# Side-chain changes at a nanobody interface with an Xcc1710-like domain

The target is an Xcc1710-like domain-containing protein from Gammaproteobacteria, and the sequence used may be a single domain of it. The site spans an N-terminal loop, a short strand, and a helical stretch ending in two acidic residues.

Target sequence: MKLHAEKGSGNYIQSATRDAVLISGTSYTLPVIVSVDRIITGWAPRPIADLKLDDFQMALDLAPEVILLGTGTLHRFASNRLVTTIMSRGVGFEVMANDAACRTYNVLAAEDRRVVAALLLGP

Starting nanobody (VHH) sequence: EVQLVESGGGLVQTGDSLRLSCAASGSIFSILLMAWFRQAPGKQRELVARVSIGGRTKYADFAKVRFTISRDTAKQTVYLQMSSLRPEDTAVYYCAVRDEQGQYWGQGTQVTVSS

Modelled complex:
């Protein structure tokens, strides 16, 4: 159950497994985009090998300083073209396994940086 | 597990000052944020102020002028200096700490401001 019991607390990521991400007490079993004040479900990205700029439009609409792409339990690579295209928009783009993405998100969010984590599931 | 001990609450009069303390122990991870929240009866728990490991502070609008948050990193302790207290500040004040793995809450300390 997602409640607004704690006004001003902001979203934080507690864990990520192969099958789920725990964000502020709620488990998400599909790929998810998170910022301090938004959680976007229904993000249906292409497989990582086929990711394009428009897969990140929802994340970009949050006006981030940096997008963290979490690739699941294992580090996987995004195409150089995708990375270059997003960075040409003045947005940092970091690709890492989900455990690193969750920790990096929590650190940046705690410092009030405009970070967005886009988390895939799986291996 | 992180343990939080609040102190400094009590009954005071309108216009008084009060300083709350919260000592954190038991965390094996870096503490990223220390914060004070408050909850009046029947109301949602709300942020009063927070301070990050890097020293950045953030205050709720009602607290910006009258309250000051600070931390002592060596003692793992956060303070809330409250000045010019008003009856609407009456609430249970909760210490909160966020580390890399979660957010933890103290038991709360009652602050009551009489007319």
């Amino acid at each position: 159950m997602k409640l607004h019991a704690e006004k001003g607390s902001g979203n934080y990521i507690q864990s990520a497994t192969r099958d789920a991400v725990l964000i502020s007490g709620t488990s998400y079993t599909l790929p998810v985009i998170v910022s301090v004040d938004r959680i976007i479900t229904g993000w249906a990205p292409r497989p990582i090998a086929d990711l394009k700029l428009d897969d990140f439009q929802m994340a970009l609409d949050l006006a981030p300083e940096v997008i963290l792409l979490g690739t699941g339990t294992l580090h996987r690579f995004a195409s150089n073209r995708l990375v270059t295209t997003i960075m040409s928009r003045g947005v940092g783009f970091e690709v890492m396994a989900n455990d690193a993405a969750c920790r990096t998100y929590n650190v940046l969010a705690a410092e009030d940086r405009r970070v967005v984590a886009a988390l895939l599931l799986g291996p | 597990e992180v343990q939080l001990v609040e102190s400094g609450g009590g009954l005071v009069q309108t216009g008084d000052s009060l300083r709350l303390s919260c000592a954190a122990s038991g965390s094996i991870f870096s503490i990223l944020l220390m914060a004070w929240f408050r909850q009046a009866p029947g109301k949602q728990r709300e942020l009063v102020a927070r301070v990050s490991i890097g020293g950045r502070t953030k205050y709720a609008d009602f607290a910006k002028v009258r309250f000051t948050i600070s931390r002592d990193t060596a003692k793992q302790t956060v303070y809330l200096q409250m000045s010019s207290l008003r009856p609407e500040d009456t609430a249970v004040y909760y210490c909160a700490v966020r580390d890399e793995q979660g957010q933890y809450w103290g038991q709360g300390t009652q602050v009551t401001v009489s007319s």

Numbering is sequential along each chain, not by an antibody scheme. All structures and binding effects described here are computed, and none is measured.

At the start, binder framework residues Q44, R45 and L47 hydrogen-bond to the backbone of the target's N-terminal loop. CDR1 rests on target N106, V107 and A110, CDR2 meets target E111 and D112, and CDR3 reaches target S9 and Y12. Each step mutates the reference, the best design so far, and is compared with it.

## CDR2 and CDR3 near target E111 and Y12

Step 1 changes I to K at position 53, in CDR2, and the design is predicted to bind better. Both side chains only graze target E111. Elsewhere, binder E100 gains packing against target R103, while binder R98 and Q103 each lose a hydrogen bond. A positive charge near the acidic patch may help, although no salt bridge appears. K53 enters the reference.

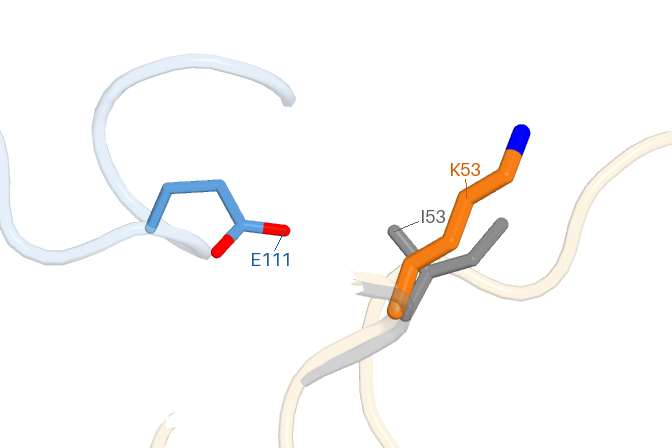
I to K at position 53 near target E111, with the old side chain gray, the new one orange and target residues blue. Throughout, dashed lines are the polar contacts of just the one model drawn; the text goes by what most predictions agree on, which may be fewer bonds.

Step 2 changes R to K at position 98, in CDR3. It ranks far lower. In the reference, binder R98 hydrogen-bonds to the backbone and side chain of target S9 and lies against target Y12; with lysine, the complex cannot be placed reliably. The charge is retained, so arginine's flat guanidinium group probably supplies something more. R98 stays.

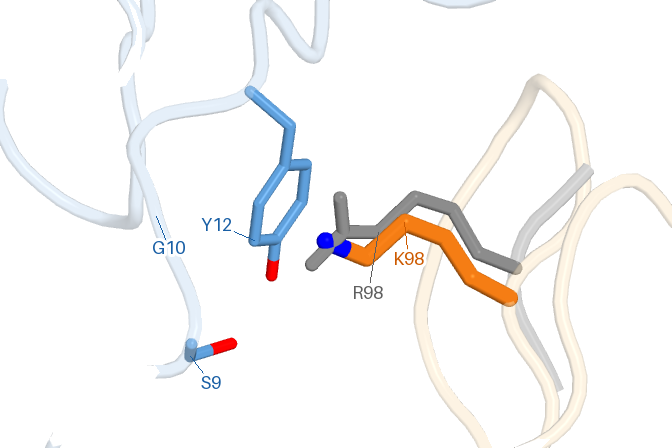
R to K at position 98, with target S9, G10 and Y12.

Step 3 pairs K to L at position 53 with Q to W at position 101, and computed binding goes down. Binder L53 grazes target E111 as lysine does. In CDR3, Q101 lightly touches target Q14 and R103, whereas W101 brushes only Q14. These small differences explain little, and neither mutation can be blamed alone. Both are dropped.

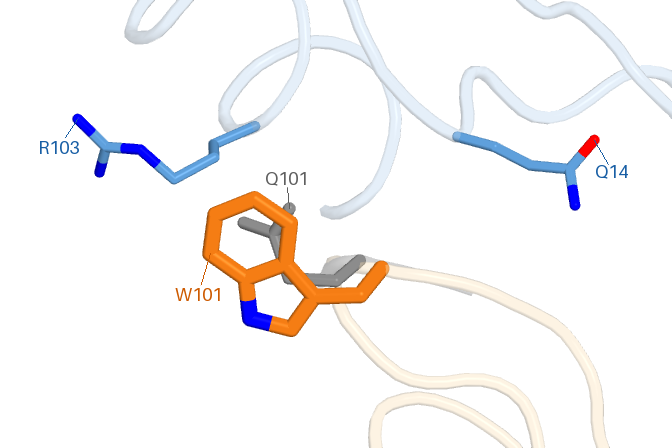
Q to W at position 101, with target Q14 and R103.

In step 4, R to I at position 98, the design is predicted to bind much worse. No dependable binding pose emerges. Isoleucine's short, branched hydrocarbon cannot hydrogen-bond to target S9 and may not reach target Y12. The reference is unchanged.

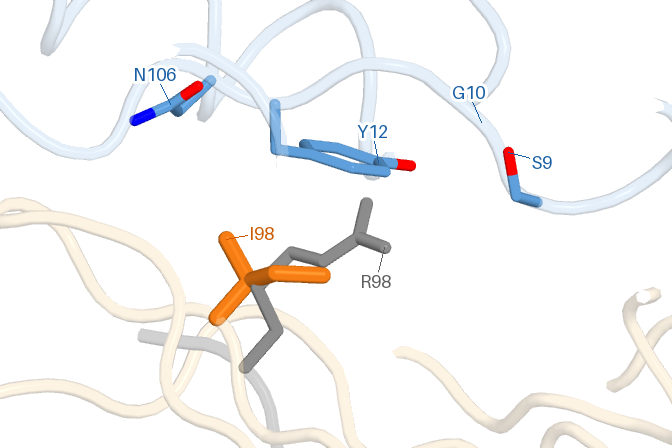
R to I at position 98, with target S9, G10, Y12 and N106.

## CDR2 at the acidic patch, and the neighbouring loops

Step 5 combines G to S at position 54 with K to R at position 58, both in CDR2. The modelled interface improves. Binder S54 keeps glycine's backbone hydrogen bond to target E111 and adds another through its hydroxyl. R58 just reaches target D112, where lysine has no stable contact. Binder R50 also gains a bond to the backbone of target A109, while Q44 loses one to target H4. Both new side chains suit an acidic surface, but their contributions are not separated. The pair is carried forward.

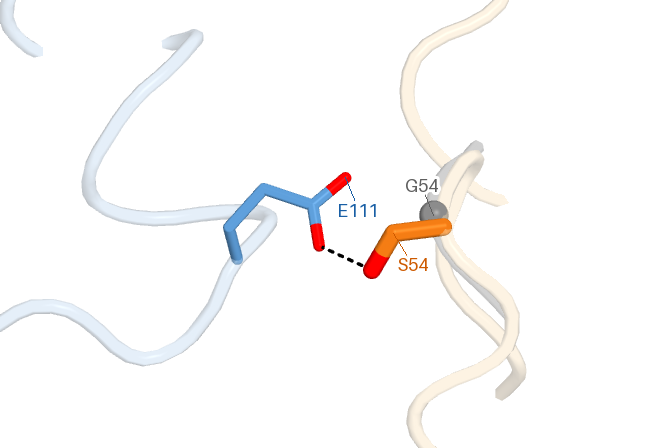
G to S at position 54, with target E111.

Step 6 changes S to Y at position 52, and computed binding goes down sharply. Binder S52 sits against target E111 and hydrogen-bonds to it, whereas the tyrosine variant has no reliable pose. The ring presumably cannot fit where the small hydroxyl does. Serine is retained.

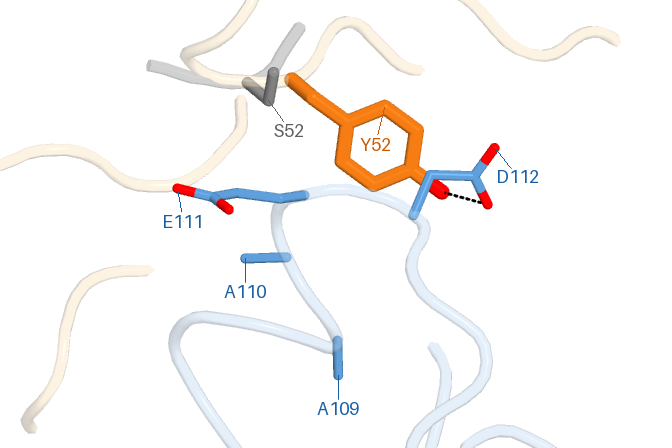
S to Y at position 52, with target A109 to D112.

With S to Q at position 52, step 7 ranks lower. Glutamine bonds to the backbone of target A110 instead of to E111. Three other binder contacts go: L32 with target N106, R50 with the A109 backbone, and the S54 backbone with E111. The longer side chain seems to find a new partner at its neighbours' expense, and it is not kept.

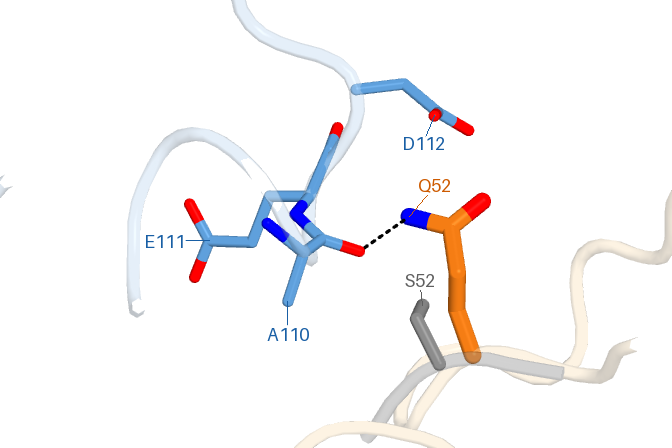
S to Q at position 52, with target A110, E111 and D112.

Step 8, R to H at position 98, is predicted to bind far worse. The pose is again uncertain. Histidine is flat and can hydrogen-bond, but it is shorter than arginine and usually neutral. Together with lysine and isoleucine, it suggests that contact with target S9 and Y12 needs arginine's combination of reach and a planar, charged tip. R98 remains.

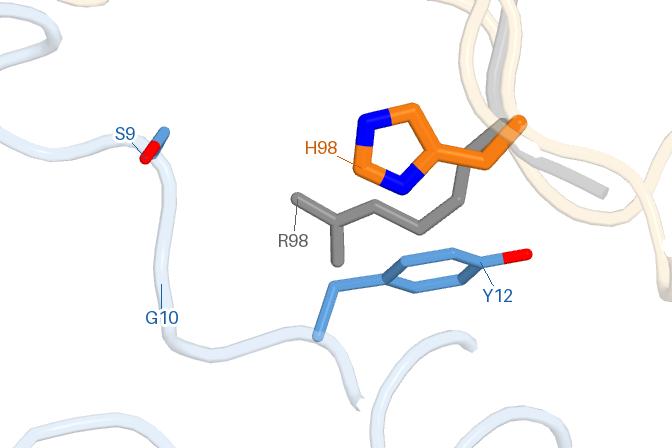
R to H at position 98, with target S9, G10 and Y12.

Step 9 changes E to D at position 100, in CDR3, and computed binding is essentially unchanged. Either residue bonds to target N106 through the binder backbone, which may explain the tolerance of a shorter side chain. A salt bridge between binder R56 and target D112 disappears without evident cost. The reference keeps E100.

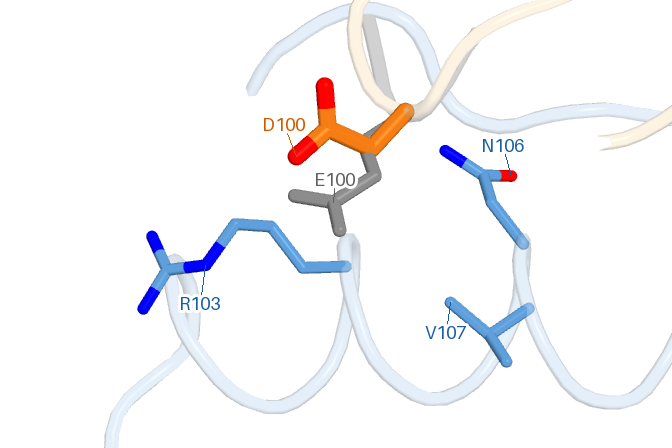
E to D at position 100, with target R103, N106 and V107.

Step 10 makes two mutations, R to W at position 50 and Y to R at position 104, and the modelled interface deteriorates. Binder R50, in CDR2, forms a salt bridge with target D112 and bonds to the A109 backbone; tryptophan merely rests against D112. Position 104, in CDR3, has no persistent target contact with either residue. The lost charge pair is a plausible cause, though it is not isolated. Neither mutation is adopted.

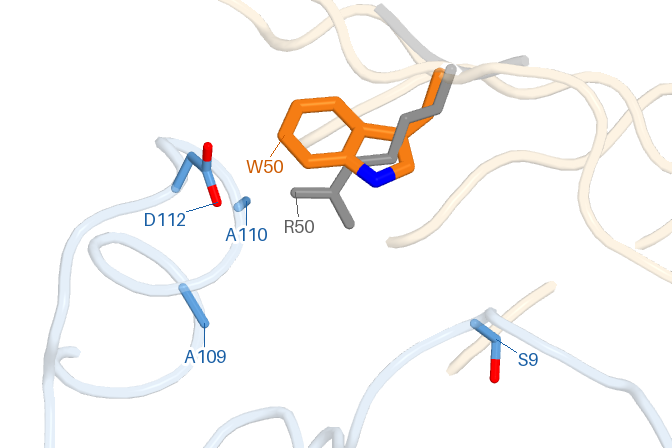
R to W at position 50, with target S9, A109, A110 and D112.

For S to V at position 52, step 11, the design ranks much lower. The model cannot settle on a pose. Valine is fairly small, but it branches next to the backbone and offers no hydroxyl to target E111, and either feature could matter. S52 stays.

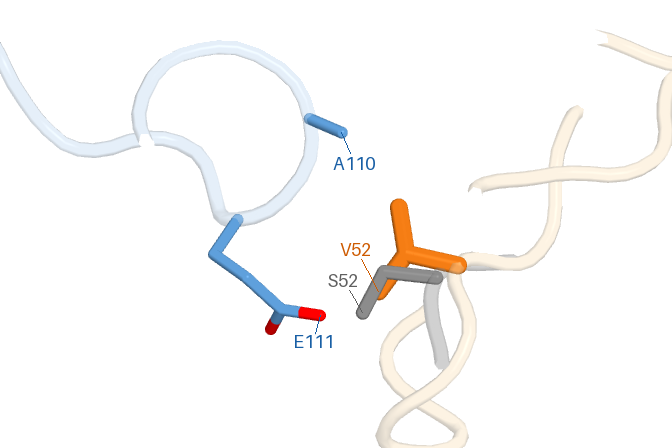
S to V at position 52, with target A110 and E111.

## The CDR loops along the target helix and strand

Step 12 changes L to D at position 33, in CDR1. The design is predicted to bind worse. Leucine packs against target A110, which aspartate hardly reaches. Binder D99 gains a backbone bond to target Y12, but binder R56, R98 and Q103 lose contacts with target D112, S9 and Y12, respectively. A short, charged side chain appears poorly suited to covering an alanine methyl group. The mutation is discarded.

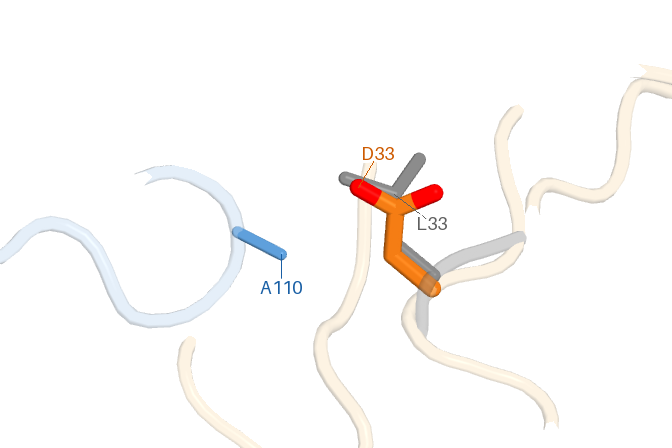
L to D at position 33, with target A110.

In step 13, S to T at position 52, computed binding goes down steeply. Threonine retains a hydroxyl, yet loses the bond to target E111 and only skims A110 and D112. Binder Q44, R50 and R56 also lose polar contacts. Like valine, threonine is beta-branched, and both fare worse than the longer glutamine. This points to crowding near the backbone rather than overall size. The reference stands.

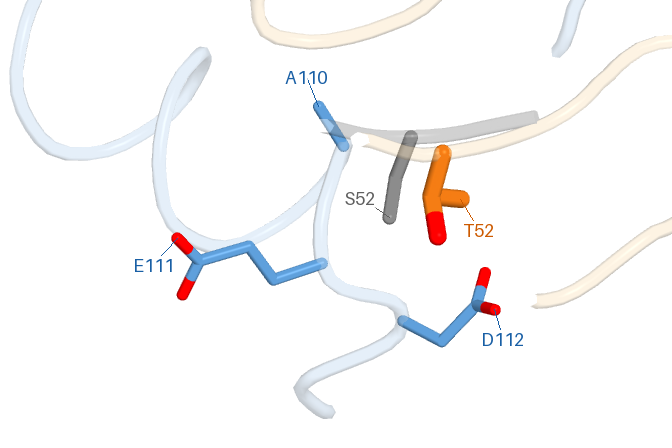
S to T at position 52, with target A110, E111 and D112.

Step 14 joins E to W at position 100 with G to I at position 102, and ranks far lower. In the reference, the backbone of binder E100 bonds to target N106, and G102 lightly touches target Y12. The variant yields no trustworthy pose. Two bulky replacements may crowd the interface or reshape CDR3, but the responsible one is unknown. Both are dropped.

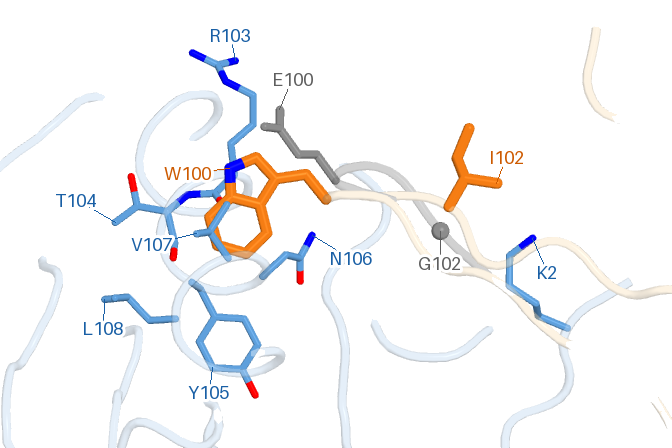
E to W at position 100 and G to I at position 102, laid onto the reference pose, with target K2 and R103 to L108.

Step 15 combines Q to W at position 101 with G to N at position 102. The design is predicted to bind better. Where glutamine grazes target Q14 and R103, binder W101 packs against target I13, Q14, S15, D99, C102 and R103, spanning strand and helix. Binder N102 has no lasting contact, and R56 loses its salt bridge to target D112.

The same tryptophan makes little contact in step 3, where positions 53, 54, 58 and 102 differ. N102 might help CDR3 present the ring, but that remains an inference. Both mutations join the reference.

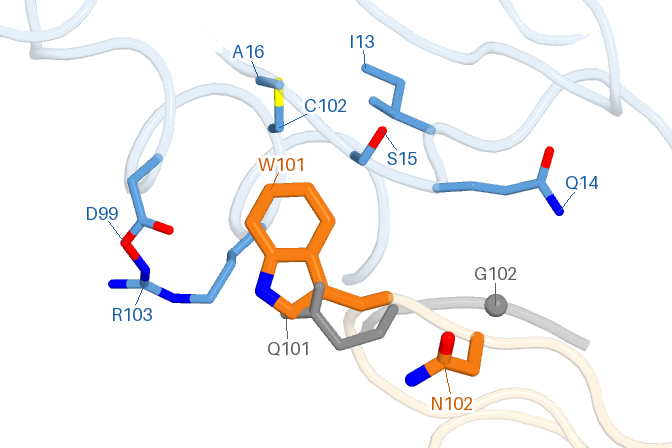
Q to W at position 101 and G to N at position 102, with target I13 to A16, D99, C102 and R103.

Step 16 changes S to F at position 52, and the modelled interface deteriorates severely. As with tyrosine, no credible pose is found. Phenylalanine cannot replace serine's hydrogen bond to target E111, and its ring probably crowds the site. S52 is kept.

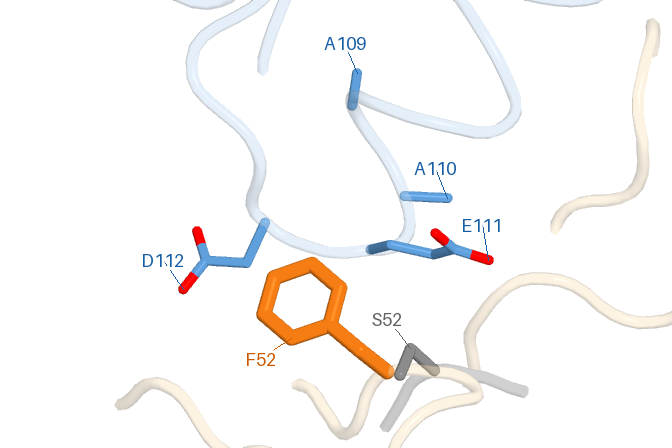
S to F at position 52, with target A109 to D112.

## CDR1 and the contacts around target Y12 and A110

With L to Y at position 33, in step 17, computed binding goes up. Leucine by now only brushes target A110, whereas tyrosine packs against both A110 and target Y12. Binder L32 also gains packing on A110, and R50 exchanges a bond to the A110 backbone for one to Y12. Binder W101 loses contact with target D99, and Q103 with Y12. The larger ring appears to fill space that leucine leaves open. Y33 becomes part of the reference.

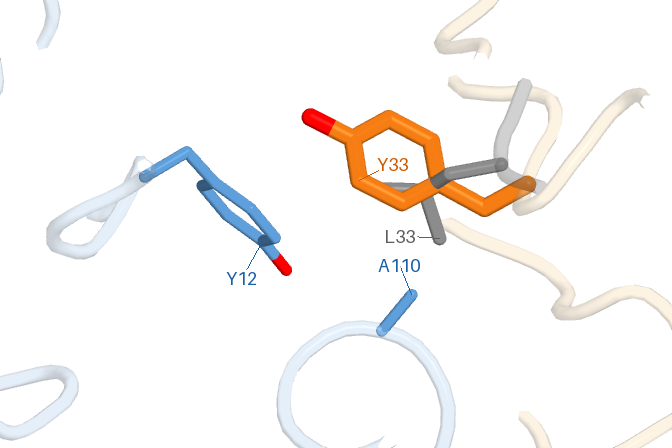
L to Y at position 33, with target Y12 and A110.

Step 18, Y to G at position 33, ranks much lower. Glycine holds no contact with the target, and binder R50 loses its bonds to target Y12 and A109. Binder R98 regains its bonds to target S9, and W101 its packing on target D99, without compensating. The series of glycine, aspartate, leucine and tyrosine suggests a need for uncharged bulk here. Y33 stays.

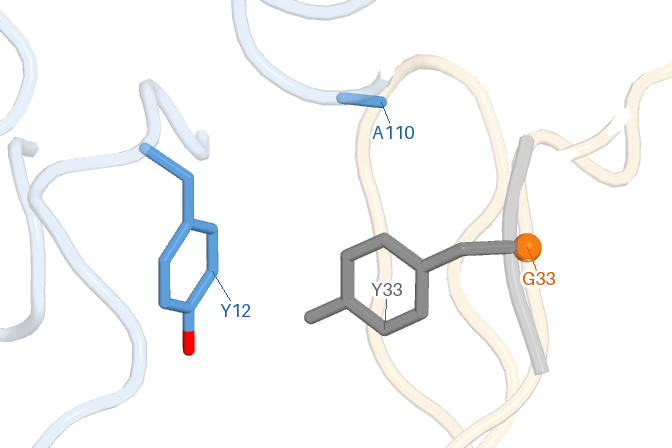
Y to G at position 33, with target Y12 and A110.

Step 19 pairs R to K at position 50 with W to Y at position 101, and the design is predicted to bind far worse. Binder K50 preserves the salt bridge to target D112 but trades arginine's bonds to Y12 and A109 for one to the A110 backbone. Y101 packs only against target R103, giving up the strand and C102. Binder E100 also loses its packing on R103, and R56 comes close to the like-charged target R113. Both conservative mutations shed contacts, so the loss cannot be assigned to one. Neither is kept.

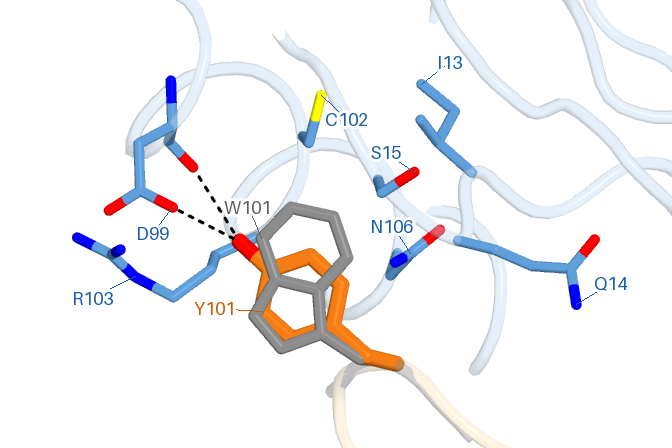
W to Y at position 101, with target I13 to S15, D99, C102, R103 and N106.

## The interface as a whole

The best design is the reference from step 17, which adds Y33, K53, S54, R58, W101 and N102 to the starting nanobody. It ranks far higher than the start, and its interface is predicted with confidence.

Final sequence: EVQLVESGGGLVQTGDSLRLSCAASGSIFSILYMAWFRQAPGKQRELVARVSKSGRTRYADFAKVRFTISRDTAKQTVYLQMSSLRPEDTAVYYCAVRDEWNQYWGQGTQVTVSS

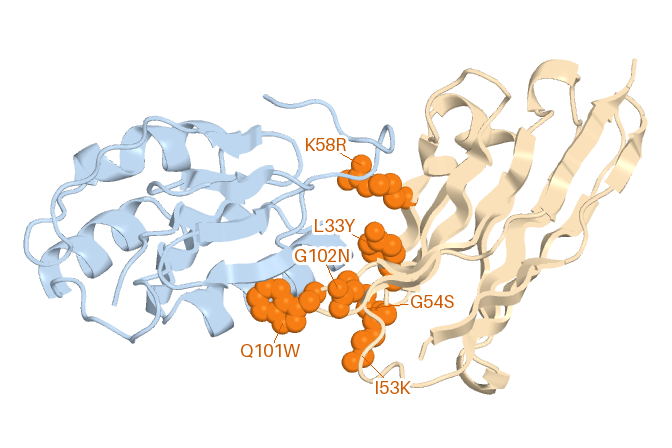
The final complex, with the target pale blue, the binder pale orange and side chains that differ from the start as orange spheres.

At the target's acidic patch, the predictions favor small hydrogen-bond donors flanked by positive charge. Binder S52 and S54 hold target E111, with K53 nearby, while R50 and R58 form salt bridges to target D112. Serine outranks every alternative tried at position 52.

Over the strand and helix, the predictions favor large aromatic side chains: Y33 across target Y12 and A110, and W101, accompanied by N102, between target I13 to S15 and the helix at C102 and R103. Binder position 98 favors arginine, which still packs against target Y12 after its bonds to S9 are gone. Position 100 accepts either acidic residue. The binder framework's backbone bonds to target K7 persist, although those positions are untested.

The predictions disfavor branched, aromatic or longer side chains at binder position 52, lysine, isoleucine or histidine at 98, and glycine or aspartate at 33. Replacing R50, shrinking W101, or placing bulky hydrophobic residues at both 100 and 102 also accompanies worse computed binding, though only as part of double mutations.